The target was a DUF2283 domain-containing protein from Pseudomonadaceae, possibly a single domain of it: MEIAIEHHGLRLTLEVYSEDGVDLFTFAGAESIDAPYDVREVGKLLERDAFEIERLGHEELDRVRSINRFDFEESRAA

The starting binder was a nanobody (VHH) of 124 residues: QVQLVESGGSLVQPGGSLRLSCAASGRTSRLQAMGWFRQAPGKEREFVAAIAWKLGTTNYADSAKGRFTLSRDNTKNTVYLQMNSLKPDDTAVYYCAAIRGIRSTSSEENYAYWGQGTQVTVSS

The site combined target strands, carrying Y17, E19 and L24 to A28, with a helical surface from V39 to E54. It offered hydrophobic residues such as F25, F27, V42 and I53, alongside the acidic E19, D20, E47 and E54. Residues are numbered sequentially along each chain, without an antibody scheme. All structures and effects on binding reported here were computed, not measured. Each step modified the working design, the best sequence up to that point.

## Step 1: T105V

Binder T105, in CDR3, lay against target E47 and hydrogen-bonded to it through both backbone and side chain. The T105V variant was predicted to bind far less tightly than the starting design and could not be placed reliably on the target. Valine resembles threonine in size but lacks its hydroxyl, which suggested that the bond from that group mattered.

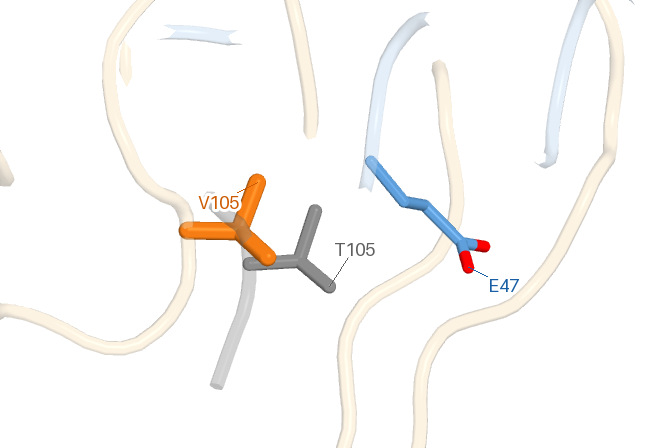
T105V beside target E47, with the old side chain in gray, the new one in orange and the target in blue. The close-ups each come from a single predicted structure, whose polar contacts are dashed; only those that persist from model to model count as bonds in the text.

## Step 2: L55F/S104R

Binder L55, in CDR2, contacted target F27, V39 and V42, while S104, in CDR3, hydrogen-bonded to target E47. Following L55F/S104R, the modelled complex showed impaired binding. No dependable structure emerged to explain the loss or assign it to either substitution.

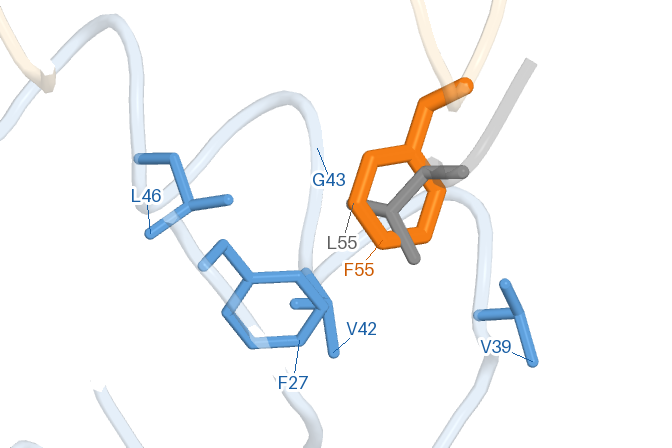
L55F with target F27, V39, V42, G43 and L46.

## Step 3: T57R/Y113T

Binder T57 rested on target G43, and binder Y113 hydrogen-bonded to target E19. The computed binding outlook for T57R/Y113T was strongly negative, and the binder's placement was uncertain. Threonine may have been too short to reach E19, or arginine poorly suited to a surface near target R40 and K44.

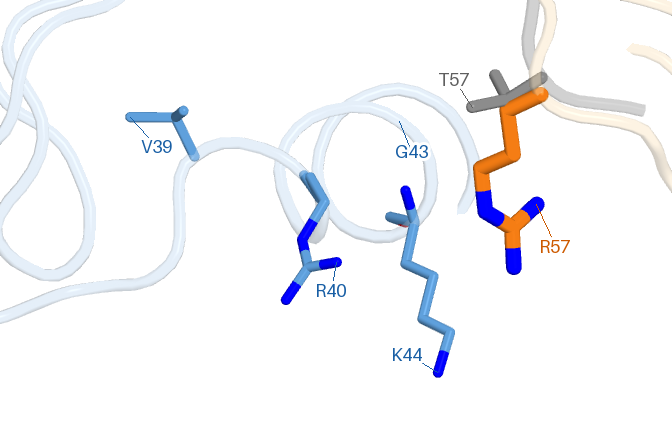
T57R with target V39, R40, G43 and K44.

## Step 4: R103K

Binder R103, in CDR3, formed a salt bridge with target E54. With R103K, the predicted interaction was essentially undisturbed, and the starting design was retained. Lysine made the same bridge, so either positively charged side chain appeared to serve.

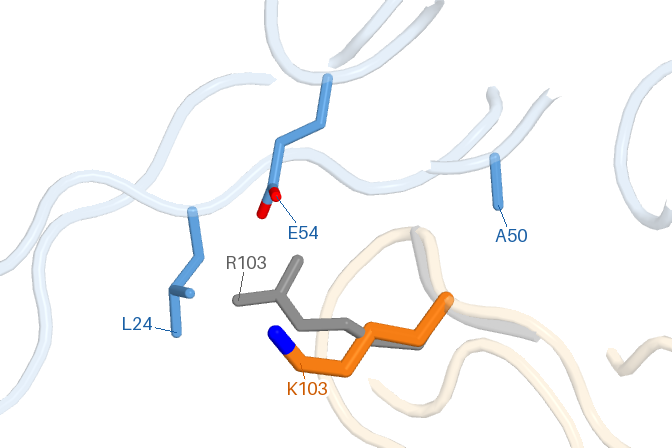
R103K with target L24, A50 and E54.

## Step 5: A52Q/S106R

Binder A52, in CDR2, had no persistent target contact, and S106, in CDR3, only grazed target E47. The predicted affinity of A52Q/S106R was an improvement, and this variant became the working design. Q52 lightly touched target L46 and E47, R106 still only grazed E47, and binder S104 lost its hydrogen bond to E47. These contacts did not explain the gain, although added positive charge near an acidic surface may have helped.

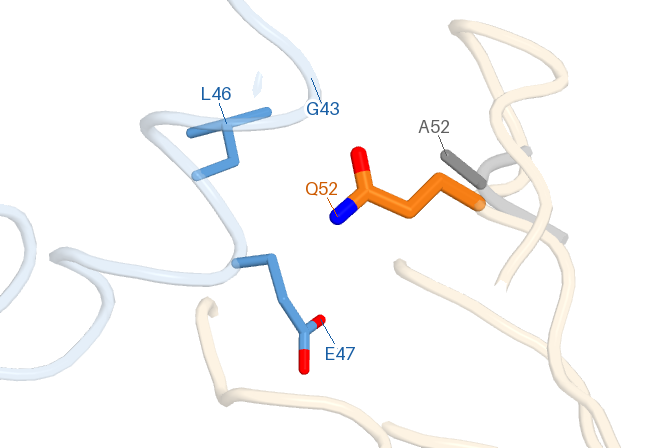
A52Q with target G43, L46 and E47.

## Step 6: Q32N

Binder Q32, in CDR1, hydrogen-bonded to the backbone of target F27. Against the working design, Q32N was predicted to give a better binder, and it was carried forward. N32 bonded to the backbones of both F25 and F27 and lay against T26. Elsewhere, binder R30 gained a salt bridge with target E19, and binder K54 regained contact with F27. The shorter side chain probably positioned its amide better along the target strand.

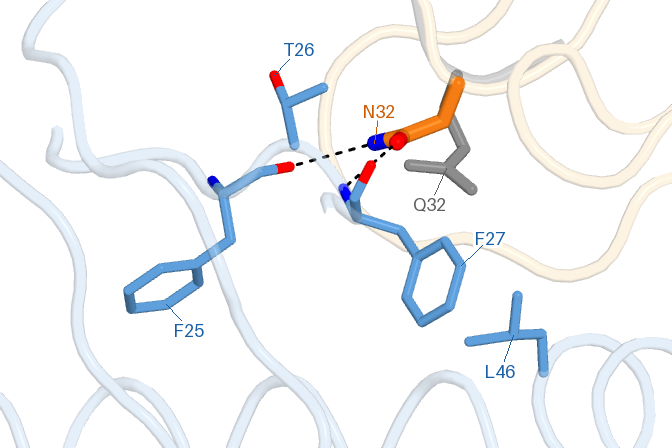
Q32N with target F25, T26, F27 and L46.

## Step 7: R100W/R103Y

Binder R100, in CDR3, formed salt bridges with target E19 and D20 and contacted L24, while binder R103 paired with target E54. The R100W/R103Y variant was expected to bind far less tightly than the working design. W100 lay against target Y17 and E19, its backbone bonding to Y17, and Y103 rested on E54. Aromatic packing apparently could not replace the lost charge pairs, even though binder S104 recovered its bond to E47.

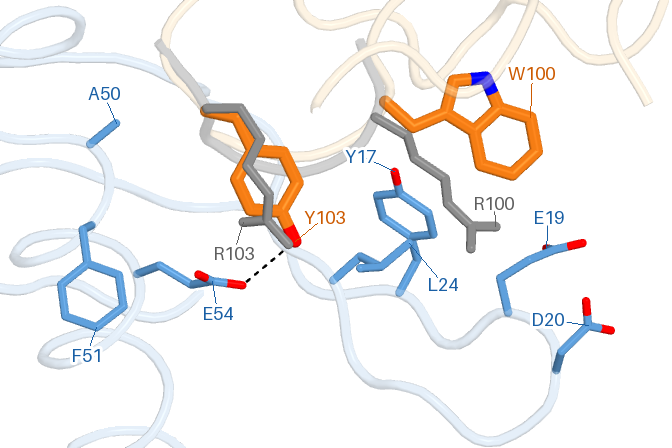
R100W/R103Y with target residues including Y17, E19, D20, L24 and E54.

## Step 8: R100H/S104Y

Binder R100 bridged target E19 and D20, and binder S104 sat against target E47. Following R100H/S104Y, computed binding was severely impaired. H100 hydrogen-bonded to target Y17 and still touched L24 but made no salt bridge, while Y104 stayed against E47. Binder R30 also lost its bridge to E19, and L55 its contact with target V39. Lost charge pairing was a plausible cause, though tyrosine could have contributed.

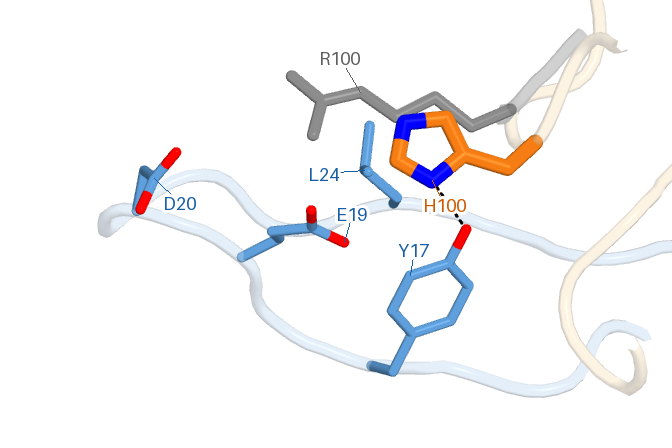
R100H with target Y17, E19, D20 and L24.

## Step 9: L31F/I102L

Binder L31, in CDR1, brushed target T26, whereas I102, in CDR3, nestled among target L14, F25, A50 and I53. The predicted outlook for L31F/I102L was neutral, and neither substitution was kept. F31 remained peripheral, and L102 exchanged the A50 contact for one with E54 while retaining the others. This hydrophobic patch seemed to accept either aliphatic isomer.

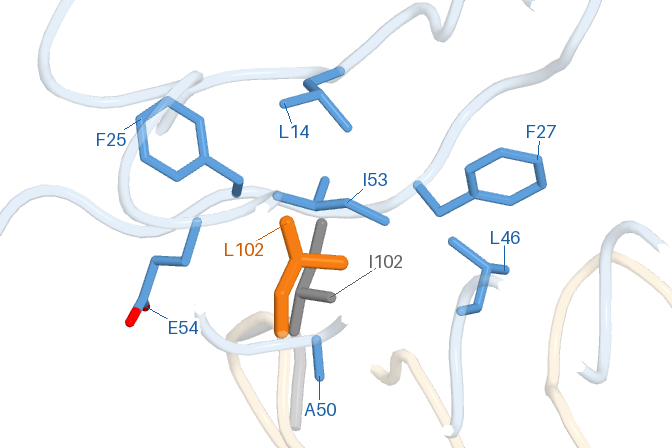
I102L with target residues including L14, F25, A50, I53 and E54.

## Step 10: T57Y

In the working design, binder T57 made only glancing contact with target V39, R40 and G43. T57Y left the modelled interaction about as strong as before and was not adopted. Y57 lay against target G43 and K44, and binder Q52 gained packing and a hydrogen bond at the G43 backbone. The added contacts thus brought no evident benefit.

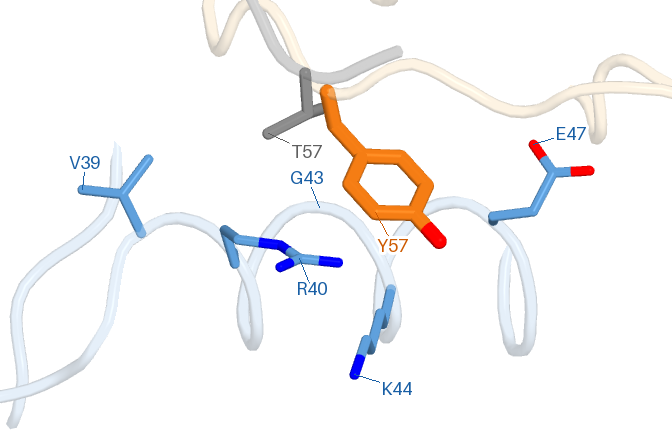
T57Y with target V39, R40, G43, K44 and E47.

## Step 11: S104R

Binder S104 rested against target E47. The predicted affinity of S104R showed no real departure from the working design, so serine stayed. R104 kept that contact and hydrogen-bonded to the backbones of target E47 and R48, perhaps at an offsetting cost in flexibility. This tolerance cast suspicion on L55F in step 2, although the surrounding sequence had since changed.

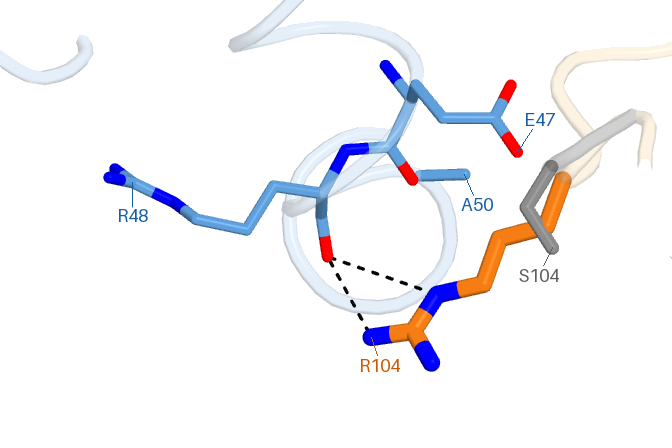
S104R with target E47, R48 and A50.

## Step 12: R100E/S104Q

Binder R100 paired with target E19 and D20, and binder S104 contacted target E47. Against the working design, R100E/S104Q was predicted to give a poorer binder. E100 retained only the contact with target L24, while Q104 lay against E47 and bonded to its backbone. Placing a carboxylate beside acidic residues was the likelier liability, though it was not tested alone.

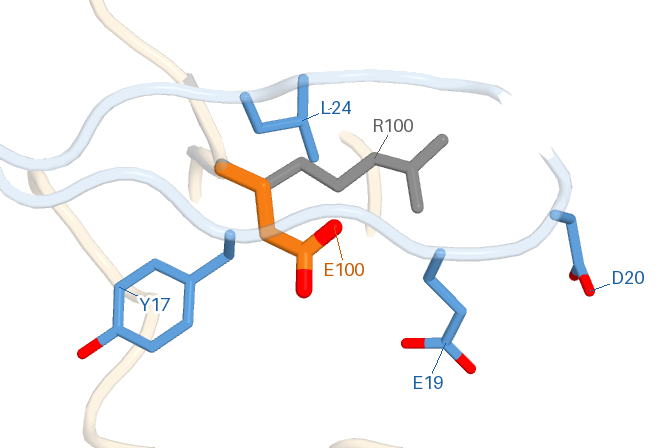
R100E with target Y17, E19, D20 and L24.

## Step 13: R100H

Binder R100, the partner of target E19, D20 and L24, was next replaced on its own. The R100H variant was expected to bind less tightly than the working design. H100 hydrogen-bonded to E19 and touched E19 and L24, but the salt bridges from this position vanished, as did that from binder R30. New contacts from binder I102 and S104 did not compensate. Histidine, being shorter and mostly uncharged, probably could not satisfy the acidic patch. The larger decline in step 8 suggested an additional cost from S104Y there.

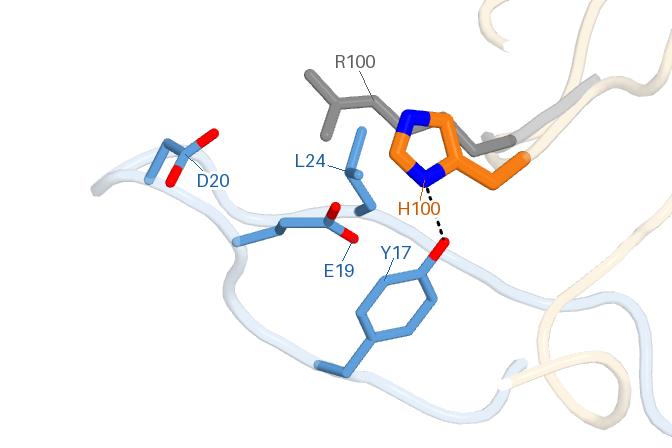
R100H beside target Y17, E19, D20 and L24.

## Step 14: L55F/R100Y

Binder L55 sat against target F27, V39 and V42, and binder R100 bridged target E19 and D20. Following L55F/R100Y, the complex showed greatly impaired predicted binding. F55 kept the leucine's contacts and added target G29, whereas Y100 touched only Y17. The missing salt bridges again offered an explanation, but a penalty from the bulkier F55 remained possible.

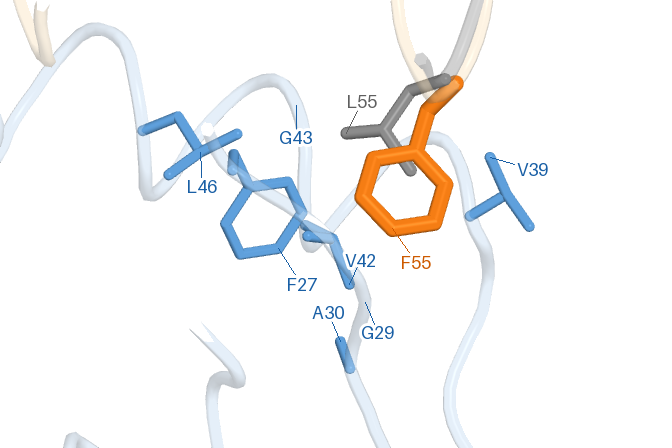
L55F with target residues including F27, G29, V39 and V42.

## Step 15: S104V/Y113V

Binder S104 contacted target E47, and Y113, at the end of CDR3, hydrogen-bonded to target E19. The computed binding outlook for S104V/Y113V was negative. V104 only skimmed target E47 and A50, and V113 made no lasting contact. Loss of the bond to E19 would also fit step 3, but position 113 was never changed alone.

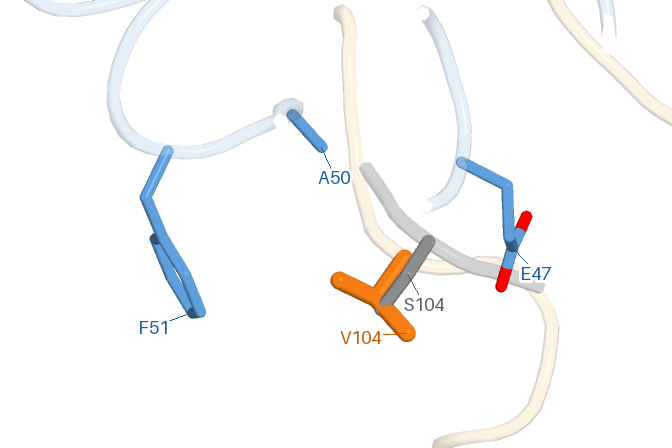
S104V with target E47, A50 and F51.

## Step 16: N32L/L55Q

Binder N32 bonded to the backbones of target F25 and F27, and binder L55 contacted target F27, V39 and V42. With N32L/L55Q, the predicted interaction was severely undermined. L32 had no stable contact, and Q55 touched F27, V42 and G43. Binder R30 lost its links to target E19 and T26, and K54 its contact with F27, although binder Q52 and G101 gained hydrogen bonds. A leucine side chain cannot hydrogen-bond to a strand, and glutamine is polar for a hydrophobic patch, so either could have been responsible.

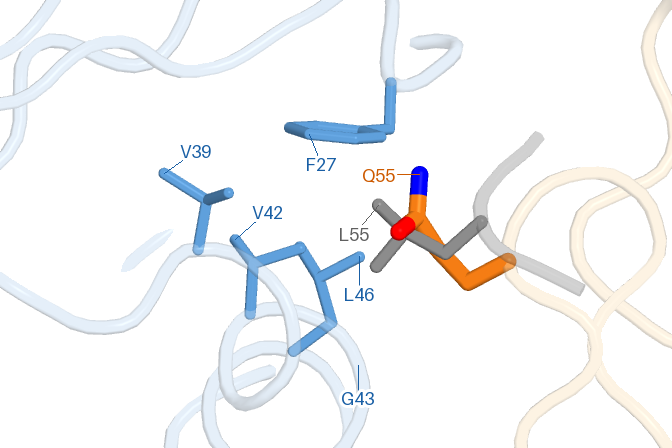
L55Q with target F27, V39, V42, G43 and L46.

## The resulting design

The best design overall carried Q32N/A52Q/S106R: QVQLVESGGSLVQPGGSLRLSCAASGRTSRLNAMGWFRQAPGKEREFVAAIQWKLGTTNYADSAKGRFTLSRDNTKNTVYLQMNSLKPDDTAVYYCAAIRGIRSTRSEENYAYWGQGTQVTVSS

It was predicted to bind far better than the starting nanobody, with an interface modelled at moderate confidence.

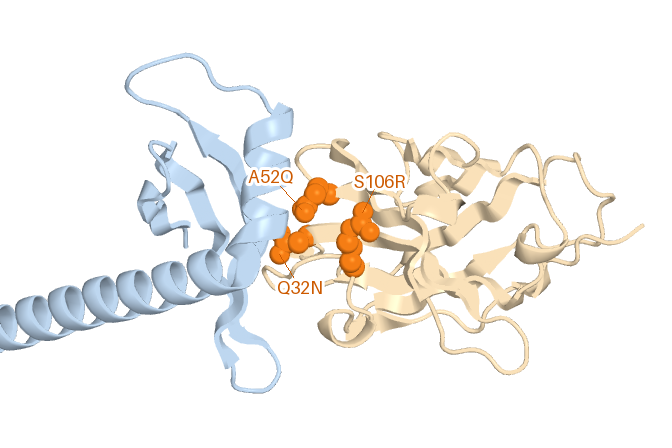
The final complex, with the target in pale blue, the binder in pale orange and the side chains that differ from the start as orange spheres.

The predictions favored a binder that answered the target's acidic residues with positive charge and hydrogen bonds. Single substitutions supported arginine at binder position 100, facing E19 and D20, and threonine at 105, facing E47, while arginine or lysine served at 103, facing E54. Binder R30 and Y113 also engaged E19, though their separate contributions were not established. Along the target strand, asparagine was preferred to glutamine at binder position 32.

Aliphatic side chains covered the hydrophobic surfaces: leucine at binder position 55 against target F27, V39 and V42, and isoleucine or leucine at 102 against L14, F25 and I53. Binder Q52 and R106 were favored as a pair, whereas F31, Y57 and R104 offered no predicted advantage. The predictions argued against replacing R100 with a neutral or acidic residue or removing the hydroxyl at 105 and, less certainly, against leucine at 32, phenylalanine or glutamine at 55, and short side chains at 113.